The target was the phosphatase tensin-type domain of *Dictyostelium discoideum* PTEN (phosphatidylinositol 3,4,5-trisphosphate 3-phosphatase and dual-specificity protein phosphatase).

Target sequence: RRYQKNGYDLDLAYITDNIVAMGFPSEKVEGVFRNPMKDVQRFLDQYHKDHFKVYNLCSERVYDHSKFYGRVGYYPFDDHNAPQFEMIDAFCRDVDAWMKEDSKNIAVIHCKAGKGRTGLMICCWLMYCGMWKNTEDSLRFYAALRTYNQKGVTIPSQIRYVGYFGRSIRES

Starting nanobody, numbered sequentially along the chain: QLQLVESGGGLVQAGGSMRLSCAASGTFDILVMGWHRQAPGKQRELVAKIGDVFTVYDDSVKGRFTISRDNTKNTVYLQMNSLKVEDTAVYYCAAQLRLNLRKEYWGQGTQVTVSS

Here is the predicted structure of the unmutated complex.
Amino acid sequence: RRYQKNGYDLDLAYITDNIVAMGFPSEKVEGVFRNPMKDVQRFLDQYHKDHFKVYNLCSERVYDHSKFYGRVGYYPFDDHNAPQFEMIDAFCRDVDAWMKEDSKNIAVIHCKAGKGRTGLMICCWLMYCGMWKNTEDSLRFYAALRTYNQKGVTIPSQIRYVGYFGRSIRES
Amino acid sequence: QLQLVESGGGLVQAGGSMRLSCAASGTFDILVMGWHRQAPGKQRELVAKIGDVFTVYDDSVKGRFTISRDNTKNTVYLQMNSLKVEDTAVYYCAAQLRLNLRKEYWGQGTQVTVSS
């Protein structure tokens, strides 16, 4: 799904009122076809000024954190893989702390395509914060809000790790 | 042990408003509180739920109902505006603790009747 309103055409979707999934914000040639950095910056400054934190999950690409006023969490892992379990937990604690600082705060999560790796972390967050109890419900919810074809998190190891994390927080 | 006590139900005319309250006993670390309802002959369904950083509403009540939690997180409220006859149901408060999400705690319910 894309955000196509008010002159914007971004590879970006609201999963919840305060969780945003997007494709990589690029200054390079591919930014012309996905998410130009300047357009993402304008979008966030227009609608969420001073109330956004960006979470980069890409191991393969970085950008200067000043692009988002230093409000960038860096939790990298390789494409088509699952992260270390401790990284999922650290990500969730980071988002939780940020959200509790101000009720207007949002988290903007991306990897390269903004689907699989982004989906793994978002689904884990949705269970961590209590919005969804079950792994399958979290996965279906994400797929419905992020995609048209219901193919959000599809890599078997990524699906398994969402399940592992969900069990760990349900069983304390 | 966590106990949930609902209050505020009763009879109200269509178009009217009503506020439900649910008090949780003790000093438990409650992750999520919410309201469900069960109309006669129907299954219990989610109305709204609230966590530390989110709210969720069923589509049938969005824009009319507002869930809120007080500063201590031990009491949850449901403000119901623009009530319809189809909102008639027993309303149940529910809670989940951070330490054991498998266990759901339920109140005994409060009747809300909306007359035409």

All structures and binding effects described here were computed, and none was measured.

## Step 1: Leu31Tyr

Leu31, in the binder's CDR1, rested against target Cys129 and Gly130. Replacing it with tyrosine was predicted to leave binding about the same, and leucine stayed. Tyr31 made no lasting target contact, but binder Arg98 now reached target Cys129 and binder Leu101 reached target Lys133. These gains may have offset the local loss.

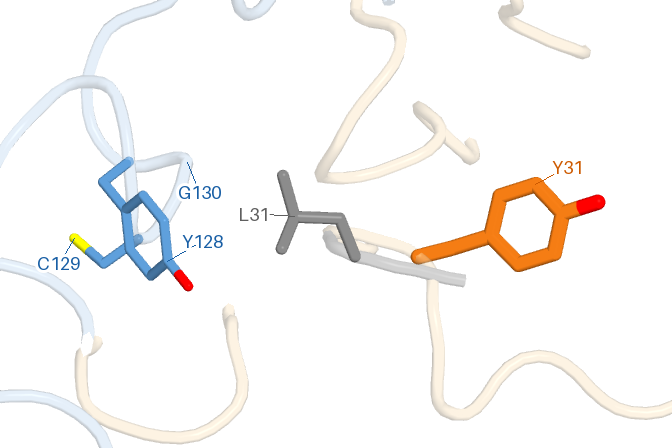
Leu31Tyr, with the old side chain in gray, the new one in orange, and target Tyr128, Cys129 and Gly130 in blue. The close-ups each come from a single predicted structure, whose polar contacts are dashed; the discussion ignores those that don't recur across predictions.

## Step 2: Leu31Val

The same leucine, beside target Cys129 and Gly130, was shortened to valine. The mutation was predicted to weaken binding and was dropped. No reliable binding pose emerged. Valine branches at the β-carbon, next to the backbone, and may have fitted this surface less well.

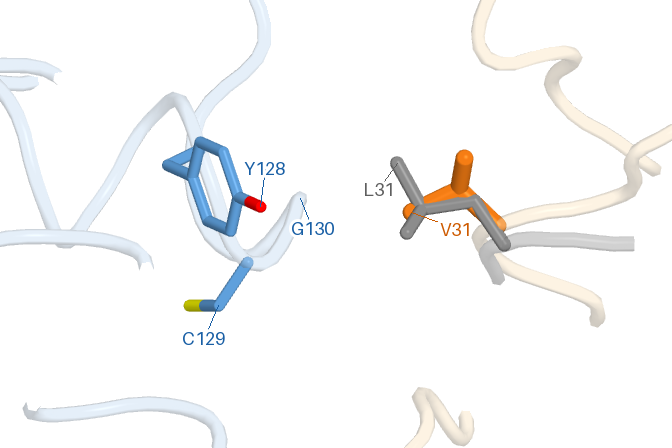
Leu31Val near target Tyr128, Cys129 and Gly130.

## Step 3: Leu31Ile

Isoleucine, an isomer of leucine, replaced binder Leu31 at its contact with target Cys129 and Gly130. Binding was predicted to weaken, so the baseline stood. The nanobody could not be placed with confidence. Since isoleucine preserves size and hydrophobicity, the β-branching it shares with valine was a plausible cause.

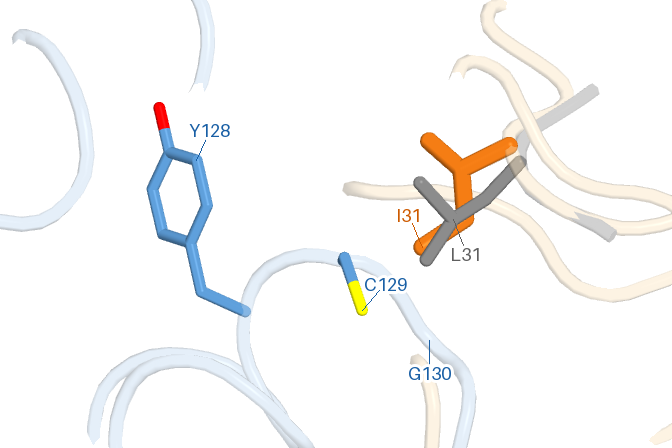
Leu31Ile beside target Tyr128, Cys129 and Gly130.

## Step 4: Val56Ile

Binder Val56, in CDR2, lay against target Met131 and was enlarged to isoleucine. Predicted binding was essentially unchanged, and valine was retained. Ile56 still met Met131, while binder Val53 gained contact with target Lys100 and binder Leu31 lost target Cys129. The extra carbon found no new partner, suggesting that valine already covered this hydrophobic spot adequately.

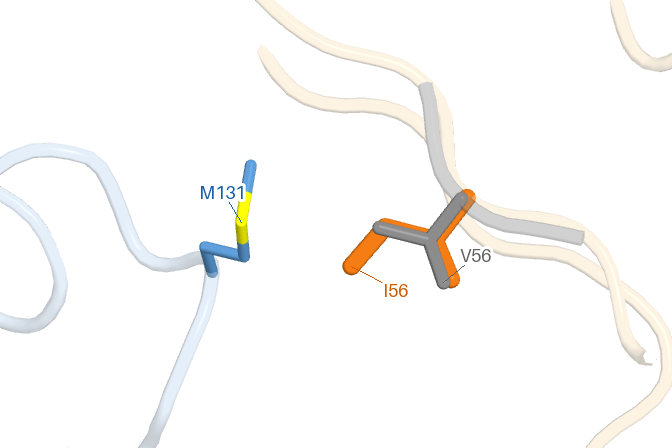
Val56Ile with target Met131.

## Step 5: Gln96Arg

Gln96, in the binder's CDR3, only grazed target Lys133. Its mutation to arginine was predicted to strengthen binding greatly, and this design became the baseline. Arg96 hydrogen-bonded to the backbone of target Gly130 and lay against Lys133. Its longer side chain probably brought a donor within reach of the backbone carbonyl, a benefit that apparently outweighed any repulsion from the lysine.

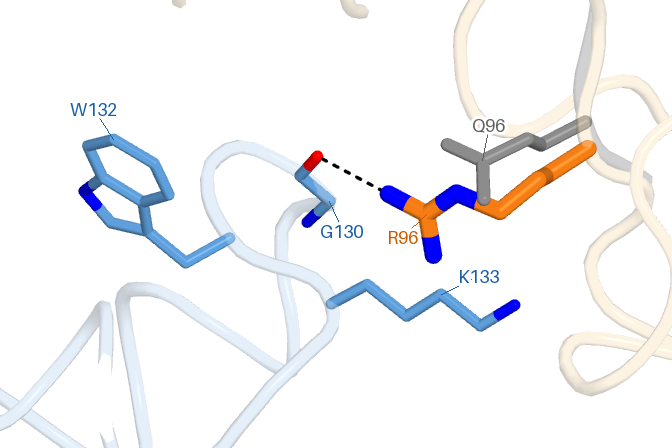
Gln96Arg with target Gly130, Trp132 and Lys133.

## Step 6: Val53Phe

Binder Val53, in CDR2, touched target Met99 and Trp125 and hydrogen-bonded through its backbone to target Asn18. Phenylalanine here was predicted to strengthen binding and was carried forward alongside Arg96.

Phe53 preserved those interactions and added target Asp96 and Lys100, probably because the ring covered more of this helical surface. Binder Arg98 gained a hydrogen bond to the backbone of target Tyr128 and no longer sat near the like charge of Lys100, which may also have helped. The improvement came although binder Asp52 lost its packing and salt bridge with Lys100.

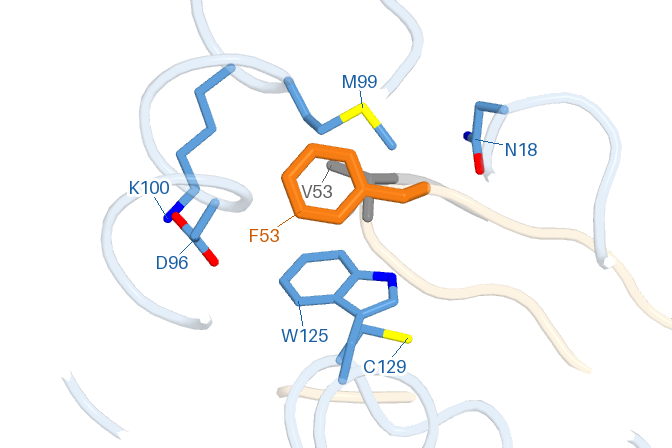
Val53Phe among target Asn18, Asp96, Met99, Lys100, Trp125 and Cys129.

## Step 7: Leu31Asn

Binder Leu31, still against target Cys129 and Gly130, was changed to the similarly shaped but polar asparagine. This was predicted to weaken binding sharply and was not kept. Asn31 only brushed the two residues. The binder's CDR3 contacts also rearranged: Arg96, Arg98 and Leu101 lost interactions with target Lys133, Tyr128 and Arg170, respectively, while binder Arg102 met Arg170 and binder Glu104 formed a salt bridge with Lys133. A small amide was probably a poor substitute for nonpolar bulk, which the tolerated tyrosine had still offered.

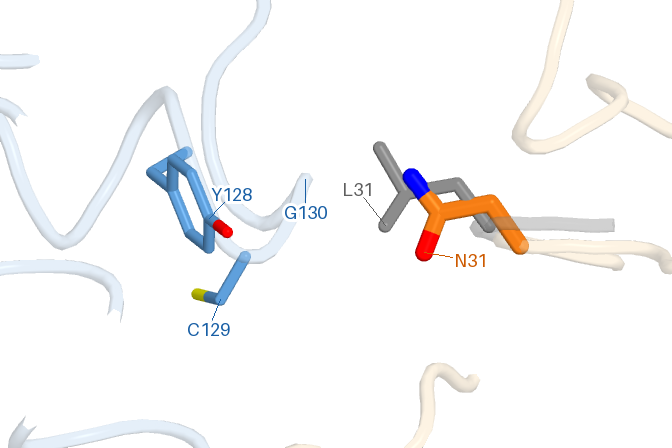
Leu31Asn near target Tyr128, Cys129 and Gly130.

## Step 8: Asp52Glu

Asp52, in the binder's CDR2, now made only marginal contact with target Lys100. Lengthening it to glutamate had no clear effect on predicted binding, and aspartate remained. Glu52 packed against Lys100 and formed a salt bridge with it, but also approached the negative charge of target Asp96. Attraction and repulsion may have roughly cancelled.

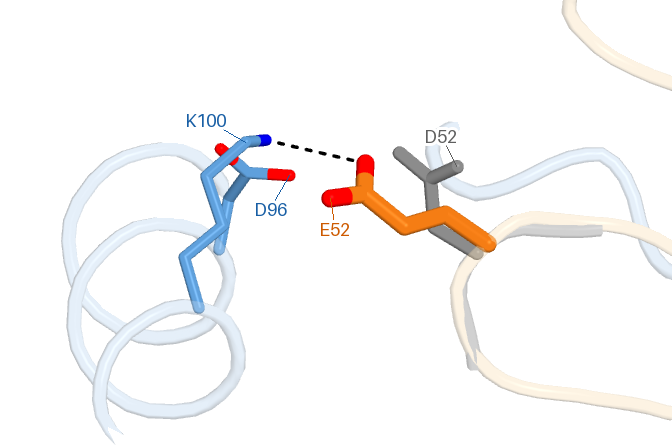
Asp52Glu with target Asp96 and Lys100.

## Step 9: Arg96Gln

Binder Arg96, which bonded to the backbone of target Gly130 and lay against Lys133, was returned to glutamine. The reversal was predicted to weaken binding, so arginine stayed. Gln96 lacked the hydrogen bond and scarcely reached Lys133. Binder Arg98 and Arg102 also lost hydrogen bonds to target Tyr128 and Lys133, respectively, although binder Glu104 gained a salt bridge to Lys133. This supported the inference that Arg96 helped anchor CDR3.

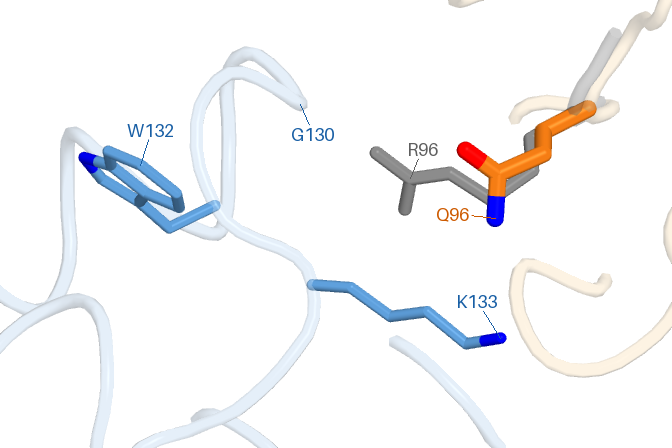
Arg96Gln beside target Gly130, Trp132 and Lys133.

## Step 10: Phe53Glu

Glutamate replaced binder Phe53, whose ring contacted target Asp96, Met99, Lys100 and Trp125. Binding was predicted to weaken severely, and the mutation was discarded. The pose was too uncertain to assign new contacts. Losing the ring and introducing a carboxylate near hydrophobic Met99 and Trp125 and acidic Asp96 was the likely cost.

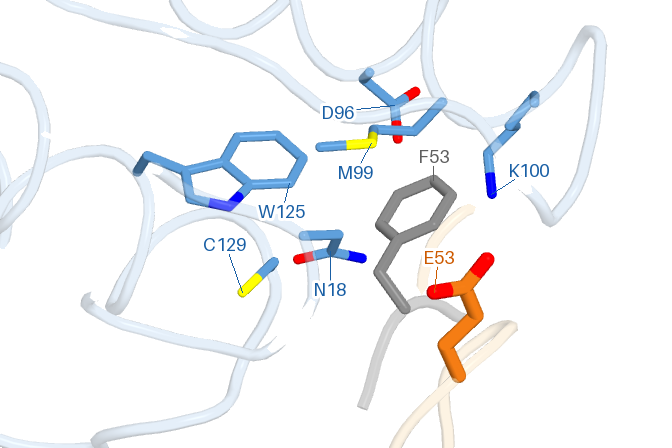
Phe53Glu among target Asn18, Asp96, Met99, Lys100, Trp125 and Cys129.

## Step 11: Phe54Leu

Phe54, in the binder's CDR2, spanned target Cys129, Gly130 and Met131. Leucine in its place was predicted to weaken binding greatly, and the baseline was unchanged. No dependable pose was obtained. Hydrophobicity alone seemed insufficient, perhaps because a flat ring covers the backbone around a glycine better than a smaller, branched side chain does.

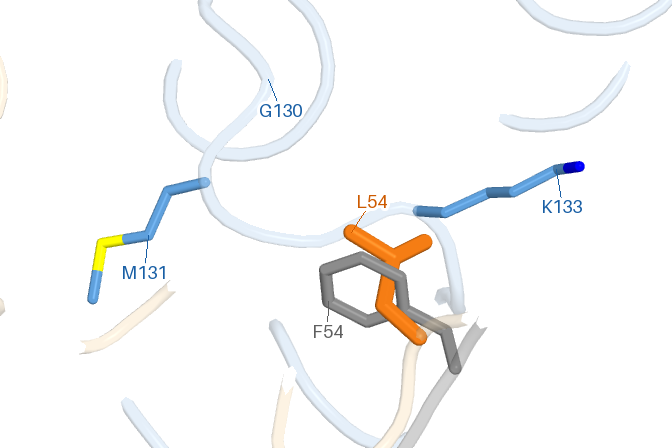
Phe54Leu, with the old binder laid onto the new pose, and target Gly130, Met131 and Lys133.

## Step 12: Arg98Trp

Binder Arg98, in CDR3, leaned on target Tyr128 and hydrogen-bonded to its backbone. Mutation to tryptophan was predicted to weaken binding by a large margin, so arginine was kept. The nanobody's placement became uncertain. A rigid, bulky indole probably could not reproduce the reach and hydrogen-bond geometry of the flexible arginine.

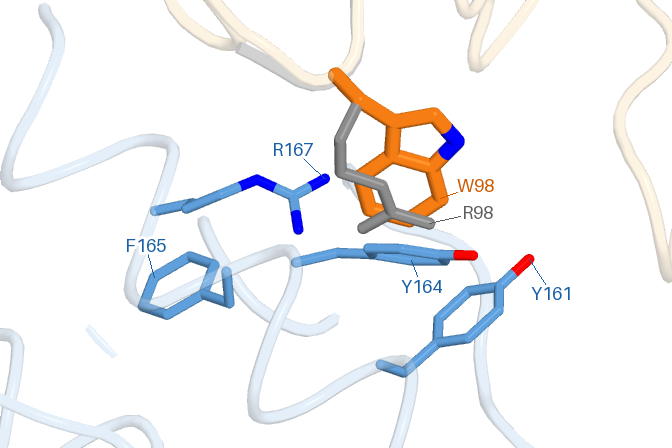
Arg98Trp, with the old binder superimposed on the new pose, and target Tyr161, Tyr164, Phe165 and Arg167.

## Step 13: Leu99Ser

Binder Leu99, in CDR3, made only glancing contact with target Ser172. Serine at this position was predicted to strengthen binding and entered the baseline. Ser99 had no persistent partner on the target, so the contacts did not explain the gain. A small polar residue may simply have suited a loop position with little to bury.

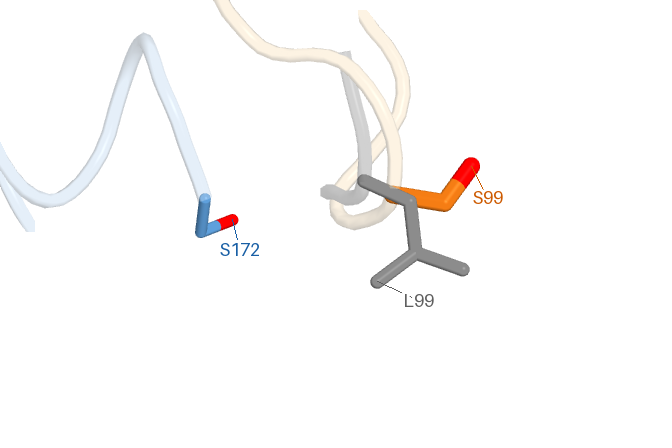
Leu99Ser with target Ser172.

## Step 14: Asp52Asn

Binder Asp52, still at the fringe of target Lys100, was changed to its neutral counterpart, asparagine. Removing the charge was predicted to weaken binding, and the mutation was set aside. Asn52 touched Lys100 just as lightly, while binder Arg102 gained packing and a salt bridge with target Glu171. Given that glutamate had been tolerated, a negative charge here may have attracted Lys100 even without a direct salt bridge.

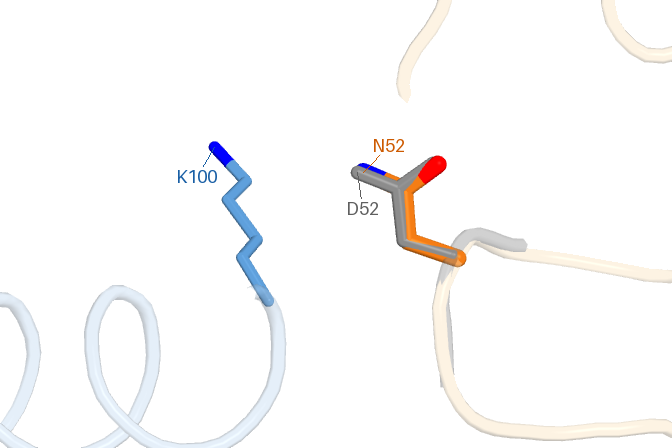
Asp52Asn near target Lys100.

## Step 15: Leu101Phe

Leu101, in the binder's CDR3, sat against target Ile169 and Arg170. With phenylalanine there, binding was predicted to stay about level, and leucine was retained. The pose shifted, and Phe101 contacted target Asp89, Arg93, Tyr128, Phe165 and Ile169. Binder Leu31 moved from target Cys129 and Gly130 to Tyr128, binder Lys49 switched its hydrogen bond from the backbone of target Met131 to that of Gly130, and binder Asp29 formed a salt bridge with target Lys100. The larger ring appeared to exchange one comparable fit for another.

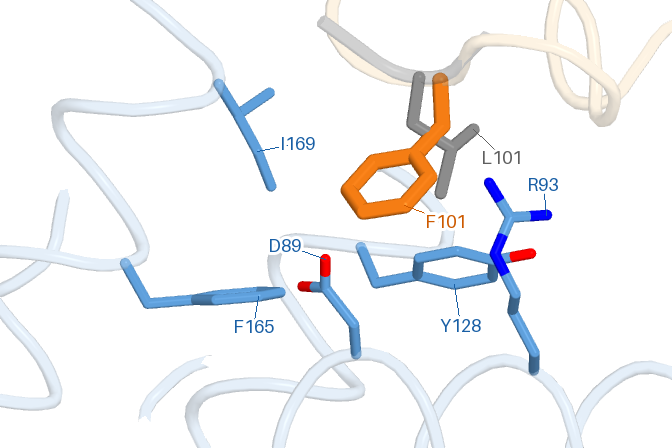
Leu101Phe, with the old binder overlaid on the new pose, and target Asp89, Arg93, Tyr128, Phe165 and Ile169.

## Step 16: Arg102Gly

Binder Arg102, in CDR3, rested on target Arg170 and hydrogen-bonded through its backbone to target Lys133. Glycine here was predicted to strengthen binding slightly and was adopted. Gly102 kept the Lys133 bond and formed a backbone-to-backbone hydrogen bond with Arg170, while binder Val32 regained contact with target Gly130. Removing a long, positive side chain beside a target arginine may have let the two backbones pair.

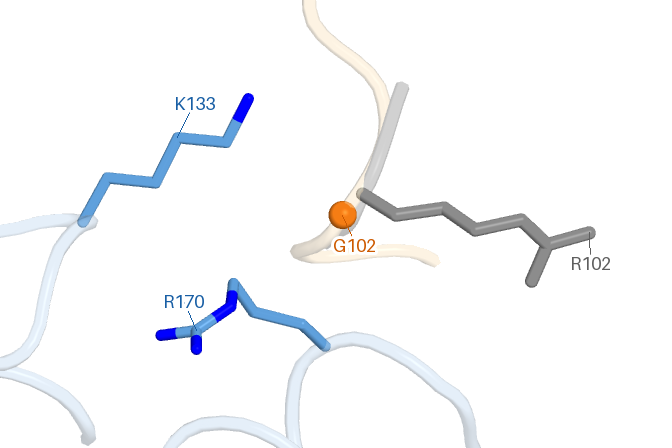
Arg102Gly with target Lys133 and Arg170.

## The best design and what the predictions favored

The best design carried Val53Phe + Gln96Arg + Leu99Ser + Arg102Gly. It was predicted to bind far more strongly than the starting nanobody, and its interface was modelled with confidence.

Final sequence: QLQLVESGGGLVQAGGSMRLSCAASGTFDILVMGWHRQAPGKQRELVAKIGDFFTVYDDSVKGRFTISRDNTKNTVYLQMNSLKVEDTAVYYCAARLRSNLGKEYWGQGTQVTVSS

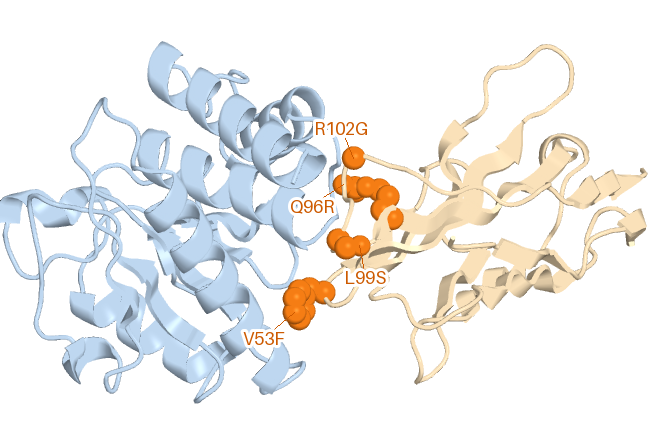
The final complex, with the target in pale blue, the binder in pale orange and the side chains that differ from the start as orange spheres.

The predictions favored a binder that both covered the target's Tyr128 to Lys133 segment and hydrogen-bonded to its backbone. Binder Leu31 and aromatic Phe54 supplied nonpolar cover, supported by Val32 and by valine or isoleucine at 56. Long donors, Arg96 and Arg98, reached the backbone of target Gly130 and Tyr128, and binder Lys49, which was never varied, reached that of Met131.

Around this core, the predictions favored phenylalanine at binder position 53 against target Met99 and Trp125, and an acidic residue at 52 near target Lys100. In CDR3 they preferred serine to leucine at 99, accepted leucine or phenylalanine at 101 against target Ile169, and leaned slightly toward glycine at 102.

They disfavored β-branched residues or asparagine at binder position 31, a neutral amide at 52, glutamate at 53, leucine at 54, glutamine at 96 and tryptophan at 98. Extra contacts brought no predicted benefit when they came with a nearby like charge, as for Glu52, or displaced existing interactions, as for Phe101.